# Exploring an antibody interface with UPF0102 protein FD169_7

The target is UPF0102 protein FD169_7, from Bacillota: MNKQALGQRGEVLACDYLRSTGHHIVCTNYRTRRGEIDIIAIKDGVLTFVEVKYRTDLELGHPAEAITKSKLSKFRITVLEYLQQKEIPAFSDMKFDAITILEYPGQPPQLELFEHILGP

The starting antibody Fv, numbered sequentially along each chain: VH: EVQLQQSGAELVRPGASVKLSCTASGFDIIDYSMHWVKQRPEQGLEWIGRIIPFFGLTRYAPKFQDKATITADTSSNTAYLQLSSLTSEDTAVYYCTRSNATKGGAMDYWGQGTTLTVSS VL: DIQMTQTTSSLSASLGDRVTISCRASQDVKNLVNWYQQKPDGTVKLLIYYTSRLHSGVPSRFSGSGSGTDYSLTISNLEQEDIATYFCQQSLGGVFTFGGGTKLEIK

Predicted complex (target, then binder):
Amino acid sequence: MNKQALGQRGEVLACDYLRSTGHHIVCTNYRTRRGEIDIIAIKDGVLTFVEVKYRTDLELGHPAEAITKSKLSKFRITVLEYLQQKEIPAFSDMKFDAITILEYPGQPPQLELFEHILGP
Amino acid sequence: EVQLQQSGAELVRPGASVKLSCTASGFDIIDYSMHWVKQRPEQGLEWIGRIIPFFGLTRYAPKFQDKATITADTSSNTAYLQLSSLTSEDTAVYYCTRSNATKGGAMDYWGQGTTLTVSS
Amino acid sequence: DIQMTQTTSSLSASLGDRVTISCRASQDVKNLVNWYQQKPDGTVKLLIYYTSRLHSGVPSRFSGSGSGTDYSLTISNLEQEDIATYFCQQSLGGVFTFGGGTKLEIK
């Protein structure tokens, strides 16, 4: 499975997980010249921006620890651009989550949600 | 333990400006939304507005749009409320509070309040 | 703005009573209703979020219910420490509003 196909599978799995926990998916693969957001979802008035990490091996560390200052800056700008859209859902608050997906051949995928992945 | 420590009581003249502060301990404000709430004597609670410090993104109730300015300094873990062109209608207790995105934006921890008295 | 109305401004009850405080929204708030307790000394605490969920550390004698425009807070087995003013608040959209408050006194 090539890199693009793995990314698409990761997003499908993540969206299914989010729906199973009561989220409505607003959009996927929101892109601008400055960055991208994998999934935008809403639940209970909370607008959630999700990064999906698809892995085929064990990795050490928290998903937020892998976020560089440059990637965080691009993410911030991209979210601000999204919020300028005319047709965004009404929301009371925002959060940033990561979903990691570990999938070995012949085994079911293992998903883990990390809430509030913000760093300086 | 989560705490929000607000600055002390203020006595100011009509027409002046004041800046109230709210310093957080036990959490980083960059990970939350910070709110300000007004309570006049013998009256209810009024939401002034909030800041999402990570984005610098503010929202105000319409009646406070031209009265209040909310800012945050993530390096000192402090949120601020500036009130301009003070009148007797601004005499009140001002609370800072944080919202918890995992609880639908509910304001789960409150400061002790700061009394502002506007008199000639 | 969404208006939140608590028509009962004060309420007297006896220790051990069951009391219900009502809150009405001017439009459907999709269960995004929270309840706060303000003690006489001014201390404010979250009791209930998302209509019916207990905040950590809140006694189970507090409960919330409702949907659409009609919401309520119930206190069973009223205790002396429950002397306070209770506020509902909606968090739909970006502009929050509070009800006018209901002051609870013990006879």

All structures and effects on binding described here are computer predictions, not measurements.

## Trial 1: heavy-chain Arg50 to Thr and Gly105 to Tyr

With these mutations, is the binder predicted to become less sticky toward the target?

Yes, much less sticky. Originally, Arg50 brushes target Phe91 and Ser92, and Gly105 brushes target Val46, Ser92 and Asp93. The variant cannot be placed reliably on the target. Tyrosine may be too large for glycine's space, but either mutation could be responsible. The starting sequence remains the working design.

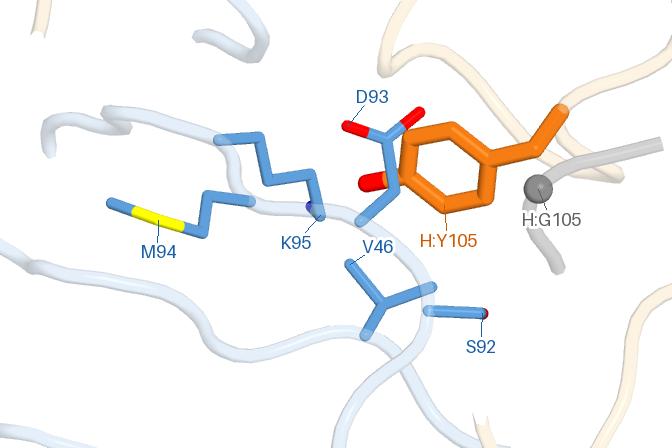
Heavy-chain Gly105 to Tyr, with the old residue in gray, the new in orange, and target Val46 and Ser92 through Lys95 in blue. Throughout, dashed lines are the polar contacts of just the one model drawn; a bond that most other predictions lack is treated as absent in the text.

## Trial 2: heavy-chain Gly56 to Asp

In what direction, if any, does this mutation move predicted binding?

It stays about where it is. Neither residue makes lasting contact with the target, so the added charge probably has little to act on. The mutation is not kept.

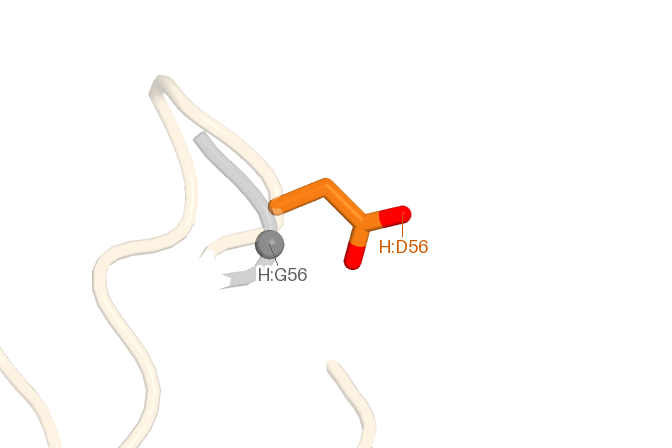
Heavy-chain Gly56 to Asp, with no target residue close enough to be drawn.

## Trial 3: heavy-chain Asp31 to Asn

In short, what is the expected effect of this mutation?

It is expected to enhance binding. Asp31 only grazes target His116 and Leu118, whereas Asn31 rests against both and hydrogen-bonds to their backbone. Neighboring heavy-chain Tyr32 also settles against His116. The gain plausibly comes from a compact polar side chain fitting closely along this loop. Asn31 joins the working design.

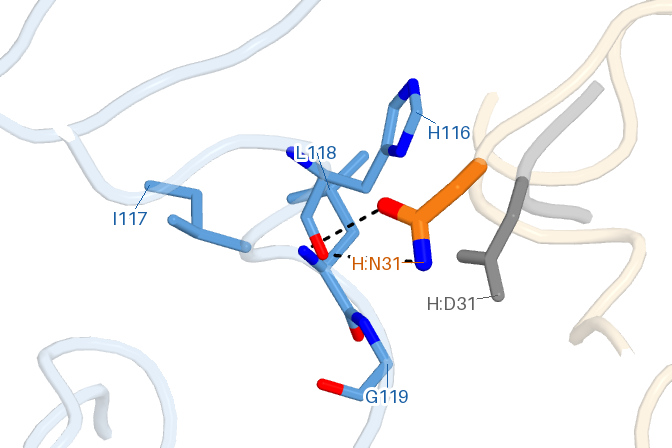
Heavy-chain Asp31 to Asn, beside target His116, Ile117, Leu118 and Gly119.

## Trial 4: light-chain Phe96 to Tyr

With this mutation, is modelled binding tightened or loosened?

Seemingly neither. Both rings just skim target Ser92. Elsewhere, the backbones of heavy-chain Asn31 and light-chain Ser91 gain hydrogen bonds to target His116 and Ser92, respectively. Heavy-chain Gly104 loses its bond to Ser92, and light-chain Arg53 loses a salt bridge with target Asp44. These shifts may cancel out, and Phe96 stays.

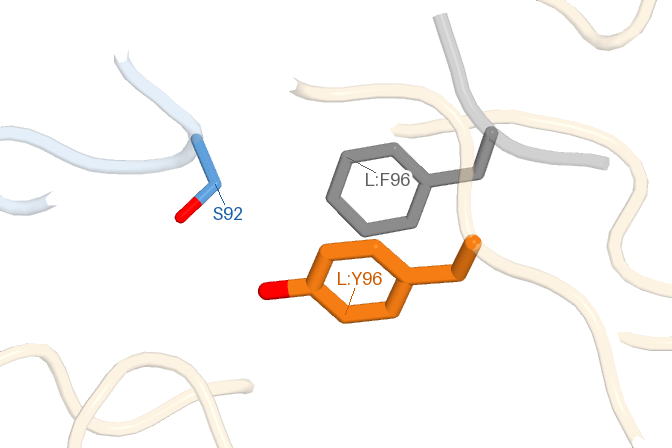
Light-chain Phe96 to Tyr, beside target Ser92.

## Trial 5: light-chain Ser91 to Gly and Phe96 to Tyr

Tighter or looser predicted binding after this pair?

Looser. Both positions still brush target Ser92, though position 91 no longer reaches target Phe91. Heavy-chain Ile30 comes away from target Leu118, and heavy-chain Asn31 trades a hydrogen bond to the target backbone at His116 for one at Gly119. Since Tyr96 alone changes little, the cost may lie in the flexible glycine or in the combination. Neither is kept.

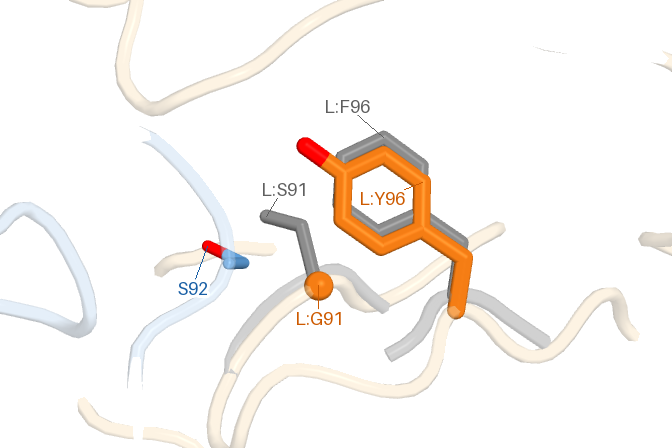
Light-chain Ser91 to Gly and Phe96 to Tyr near target Ser92, with the old binder laid onto the new pose.

## Trial 6: heavy-chain Ala101 to Phe

Does this mutation make the binder less sticky in the prediction?

Yes, far less. Alanine's methyl group nestles against target Val46, Asp93 and Lys95, all on strands. With phenylalanine, no dependable bound arrangement emerges, which suggests there is too little room for a ring. The working design keeps Ala101.

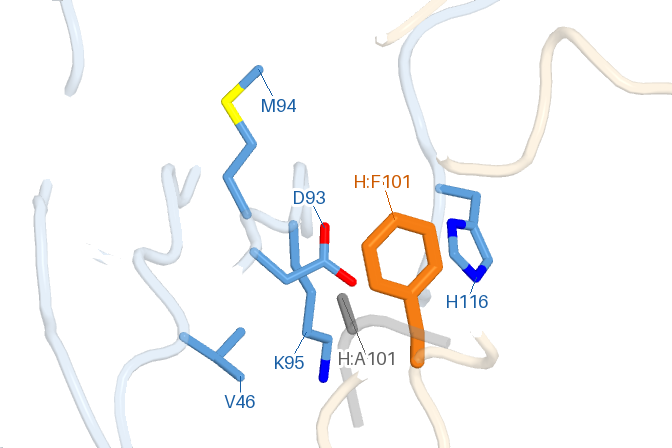
Heavy-chain Ala101 to Phe, among target Val46, Asp93, Met94, Lys95 and His116.

## Trial 7: heavy-chain Tyr32 to Phe

Which way, if any, does computed binding move with this mutation?

It essentially stays put. Tyrosine both leans on target His116 and hydrogen-bonds to it, while phenylalanine keeps only the ring contact. The hydroxyl therefore seems dispensable, perhaps because water can replace it as a partner. Tyr32 remains.

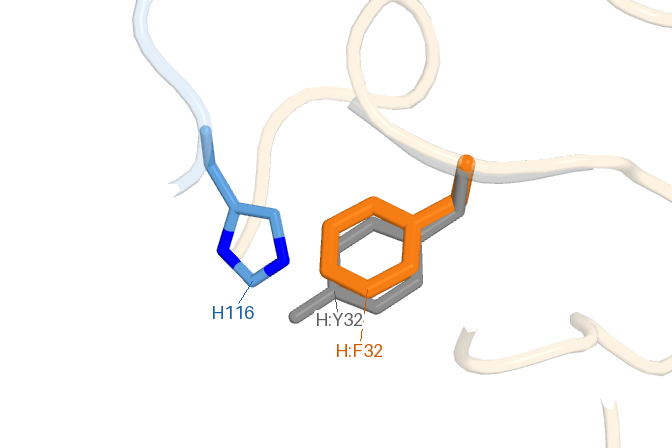
Heavy-chain Tyr32 to Phe, beside target His116.

## Trial 8: heavy-chain Ile52 to Phe

Briefly, what is this mutation expected to do?

It is expected to strengthen binding. Isoleucine scarcely reaches target Met94, whereas phenylalanine lies against both Met94 and Asp93. Heavy-chain Arg50 also gains a hydrogen bond to the backbone of target Ser92. The longer side chain probably fills spare space, and aromatic rings pair well with methionine. Phe52 enters the working design.

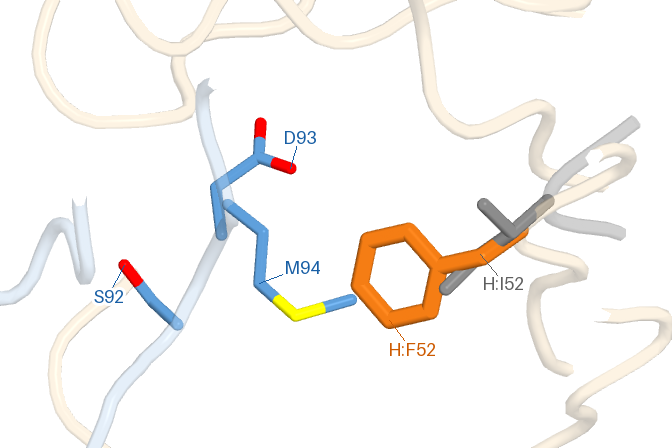
Heavy-chain Ile52 to Phe, beside target Ser92, Asp93 and Met94.

## Trial 9: heavy-chain Ile30 to Arg and Leu57 to Gln

Do these mutations tighten or loosen predicted binding?

They loosen it greatly, by the look of it. Ile30 sits against target Leu118, and Leu57 against Leu80 on a target helix. The variant has no trustworthy placement. Putting charged or polar groups against these leucines likely spoils hydrophobic contact, though the effects of the two mutations cannot be separated. Both are dropped.

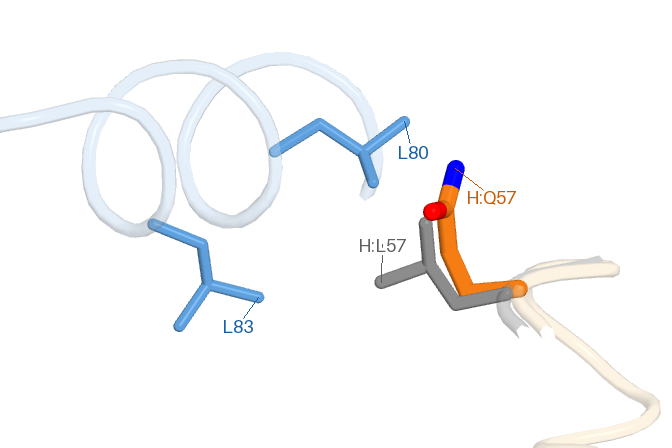
Heavy-chain Leu57 to Gln near target Leu80 and Leu83, with the variant laid onto the earlier design's pose.

## Trial 10: heavy-chain Gly56 to Asp and Ser99 to Gly

Tighter or looser modelled binding after these mutations?

Tighter. Position 56 grazes target Arg76 before and after, while position 99 gives up its hydrogen bond to target Asp93. Light-chain Gly94 gains a backbone-to-backbone hydrogen bond with target Phe91, and heavy-chain Ala101 loses its packing against target Val46.

These contacts do not clearly explain the gain. Asp56 alone has little effect in trial 2, which points toward Gly99, but that test uses an earlier design. Both mutations are carried forward.

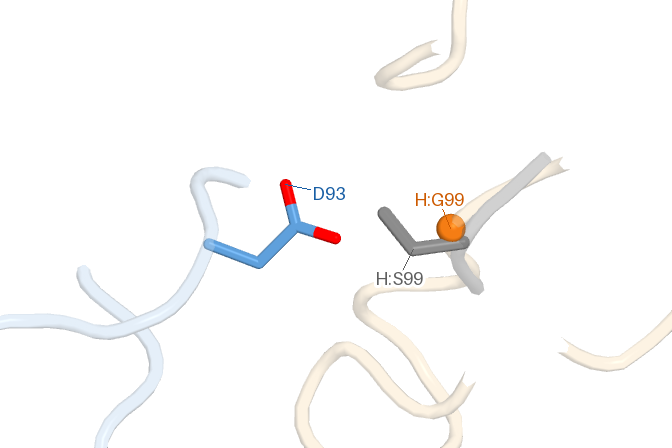
Heavy-chain Ser99 to Gly, beside target Asp93.

## Trial 11: heavy-chain Asn31 to Asp and Gly104 to Ala

Is the binder predicted to be less sticky with this pair?

No, about equally sticky. Asp31 keeps asparagine's contacts with target His116 and Leu118 and adds a hydrogen bond to the backbone of target Gly119. Position 104 bonds to target Ser92 through its backbone either way. Aspartate now sits closer than at the start, suggesting that fit matters more than charge here, although Ala104 could mask a difference. The working design is unchanged.

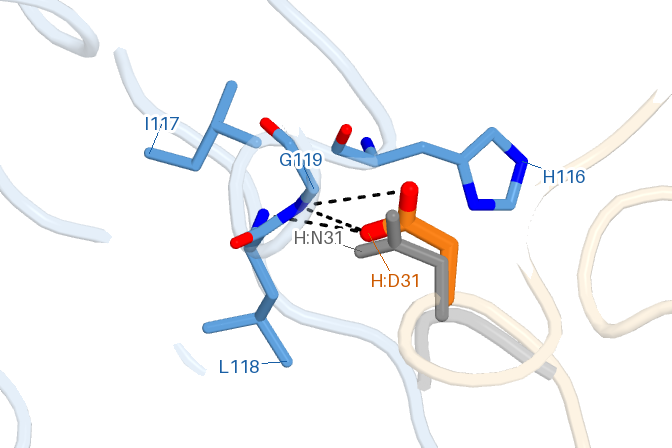
Heavy-chain Asn31 to Asp, beside target His116 through Gly119.

## Trial 12: heavy-chain Phe55 to Ser

In what direction, if any, does this mutation shift computed binding?

Sharply downward. Phenylalanine spans target Arg76, Val79 and Leu80 on the helix and Met94 and Phe96 on a strand. Serine retains only Leu80, and the backbone hydrogen bond to Arg76 disappears. Heavy-chain Phe54 and Ala101 pick up some abandoned contacts, but other links to target Asp44, Gly45 and Ser92 are lost. A small polar residue apparently cannot cover this largely hydrophobic patch. Phe55 stays.

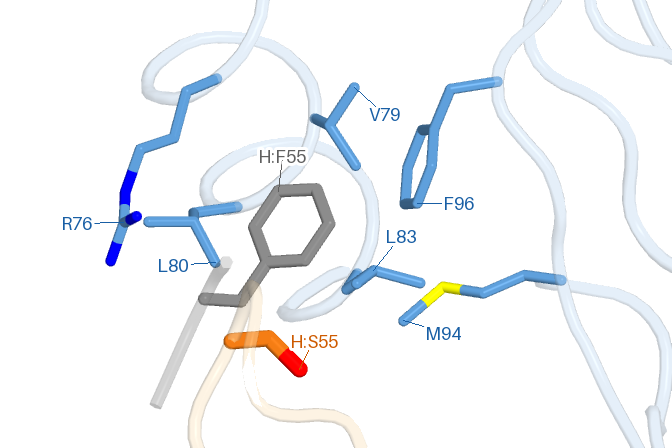
Heavy-chain Phe55 to Ser, among target Arg76, Val79, Leu80, Leu83, Met94 and Phe96.

## Trial 13: light-chain Ser91 to Gly

What effect is expected from this mutation?

No real effect on binding is expected. Either residue only skims target Ser92. The setback in trial 5 may therefore reflect the pairing with light-chain Tyr96, or the different working design there. Ser91 is retained.

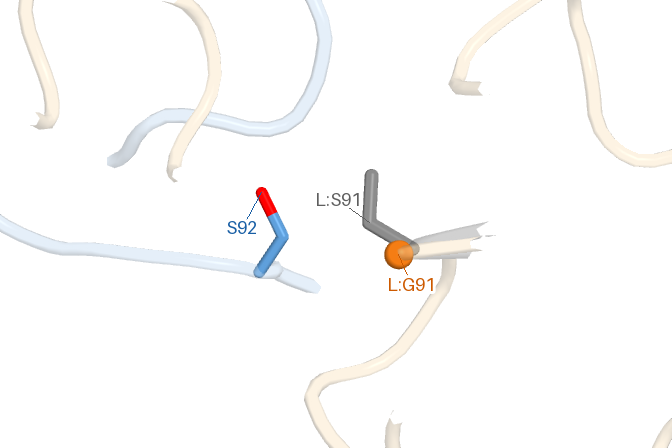
Light-chain Ser91 to Gly, beside target Ser92.

## Trial 14: heavy-chain Asp56 to Ser and light-chain Leu32 to Ala

With these mutations, is predicted binding tightened or loosened?

Seemingly neither. Ser56 brushes target Arg76 much as aspartate does, while Ala32 loses leucine's contact with target Asp44 and Gly45. Unless the effects offset each other, neither the charge nor this loop contact appears to contribute much. Neither mutation is adopted.

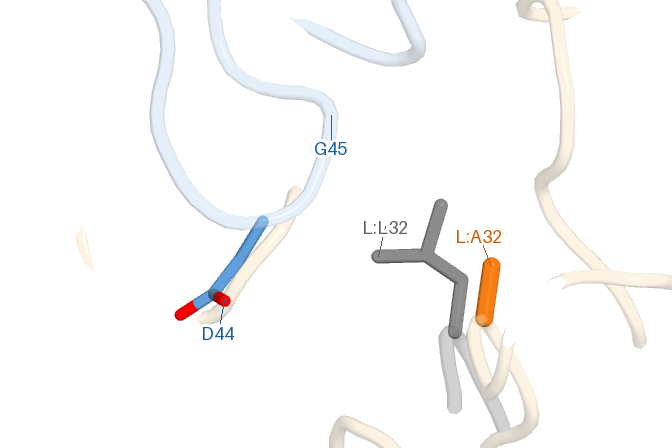
Light-chain Leu32 to Ala, beside target Asp44 and Gly45.

## Trial 15: heavy-chain Asn31 to Tyr

Tighter or looser computed binding after this mutation?

Much looser. Tyrosine leaves target His116 to lie along Leu118, Gly119 and Pro120, bonding to the backbone of Gly119 instead of Leu118. Heavy-chain Ile30 and Tyr32 lose their packing against this loop, and heavy-chain Phe55 loses its backbone hydrogen bond to target Arg76. The bulky ring seems to make its contacts at other residues' expense. Asn31 stays.

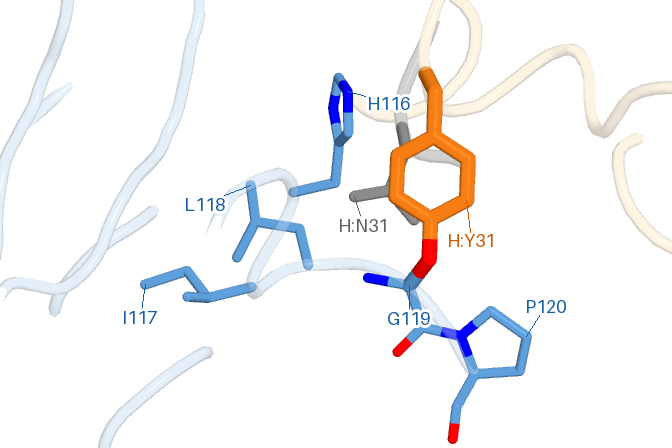
Heavy-chain Asn31 to Tyr, beside target His116 through Pro120.

## Which design comes out best?

The working design from trial 10 is predicted to bind far better than the start. It carries heavy-chain Asp31 to Asn, Ile52 to Phe, Gly56 to Asp and Ser99 to Gly, and its interface is modelled with confidence.

Its sequence is: VH: EVQLQQSGAELVRPGASVKLSCTASGFDIINYSMHWVKQRPEQGLEWIGRIFPFFDLTRYAPKFQDKATITADTSSNTAYLQLSSLTSEDTAVYYCTRGNATKGGAMDYWGQGTTLTVSS VL: DIQMTQTTSSLSASLGDRVTISCRASQDVKNLVNWYQQKPDGTVKLLIYYTSRLHSGVPSRFSGSGSGTDYSLTISNLEQEDIATYFCQQSLGGVFTFGGGTKLEIK

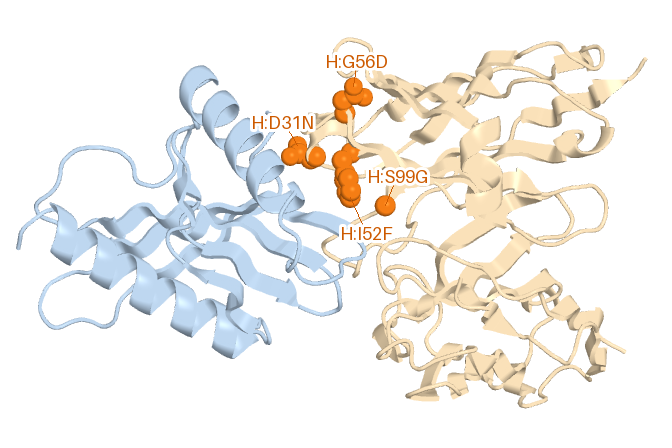
The final complex, with the target in pale blue, the binder in pale orange, and side chains that differ from the start as orange spheres.

## What does this target want from a binder?

The predictions favor aromatic side chains on the target's helix and adjoining strand: heavy-chain Phe55 over Val79, Leu80, Met94 and Phe96, and heavy-chain Phe52 against Phe91, Asp93 and Met94. Near target Asp93 they favor small residues, namely heavy-chain Ala101 and possibly Gly99. The target loop around His116 and Leu118 suits a compact polar residue at heavy-chain position 31, flanked by a ring at 32 and probably a hydrophobic residue at 30.

Heavy-chain Phe54 also lies against target Arg76 and Leu118, heavy-chain Ser33 bonds to target Asp93, and light-chain Tyr50 and Arg53 engage target Asp44, though none of these is tested by mutation.

The predictions argue against bulky rings at heavy-chain positions 31 and 101 and a small polar residue at 55. Less certainly, because the mutations come in pairs, they discourage polar replacements at heavy-chain positions 30 and 57, heavy-chain Thr50 with Tyr105, and light-chain Gly91 with Tyr96. Overall, they favor side chains sized to their space over the mere addition of hydrogen bonds.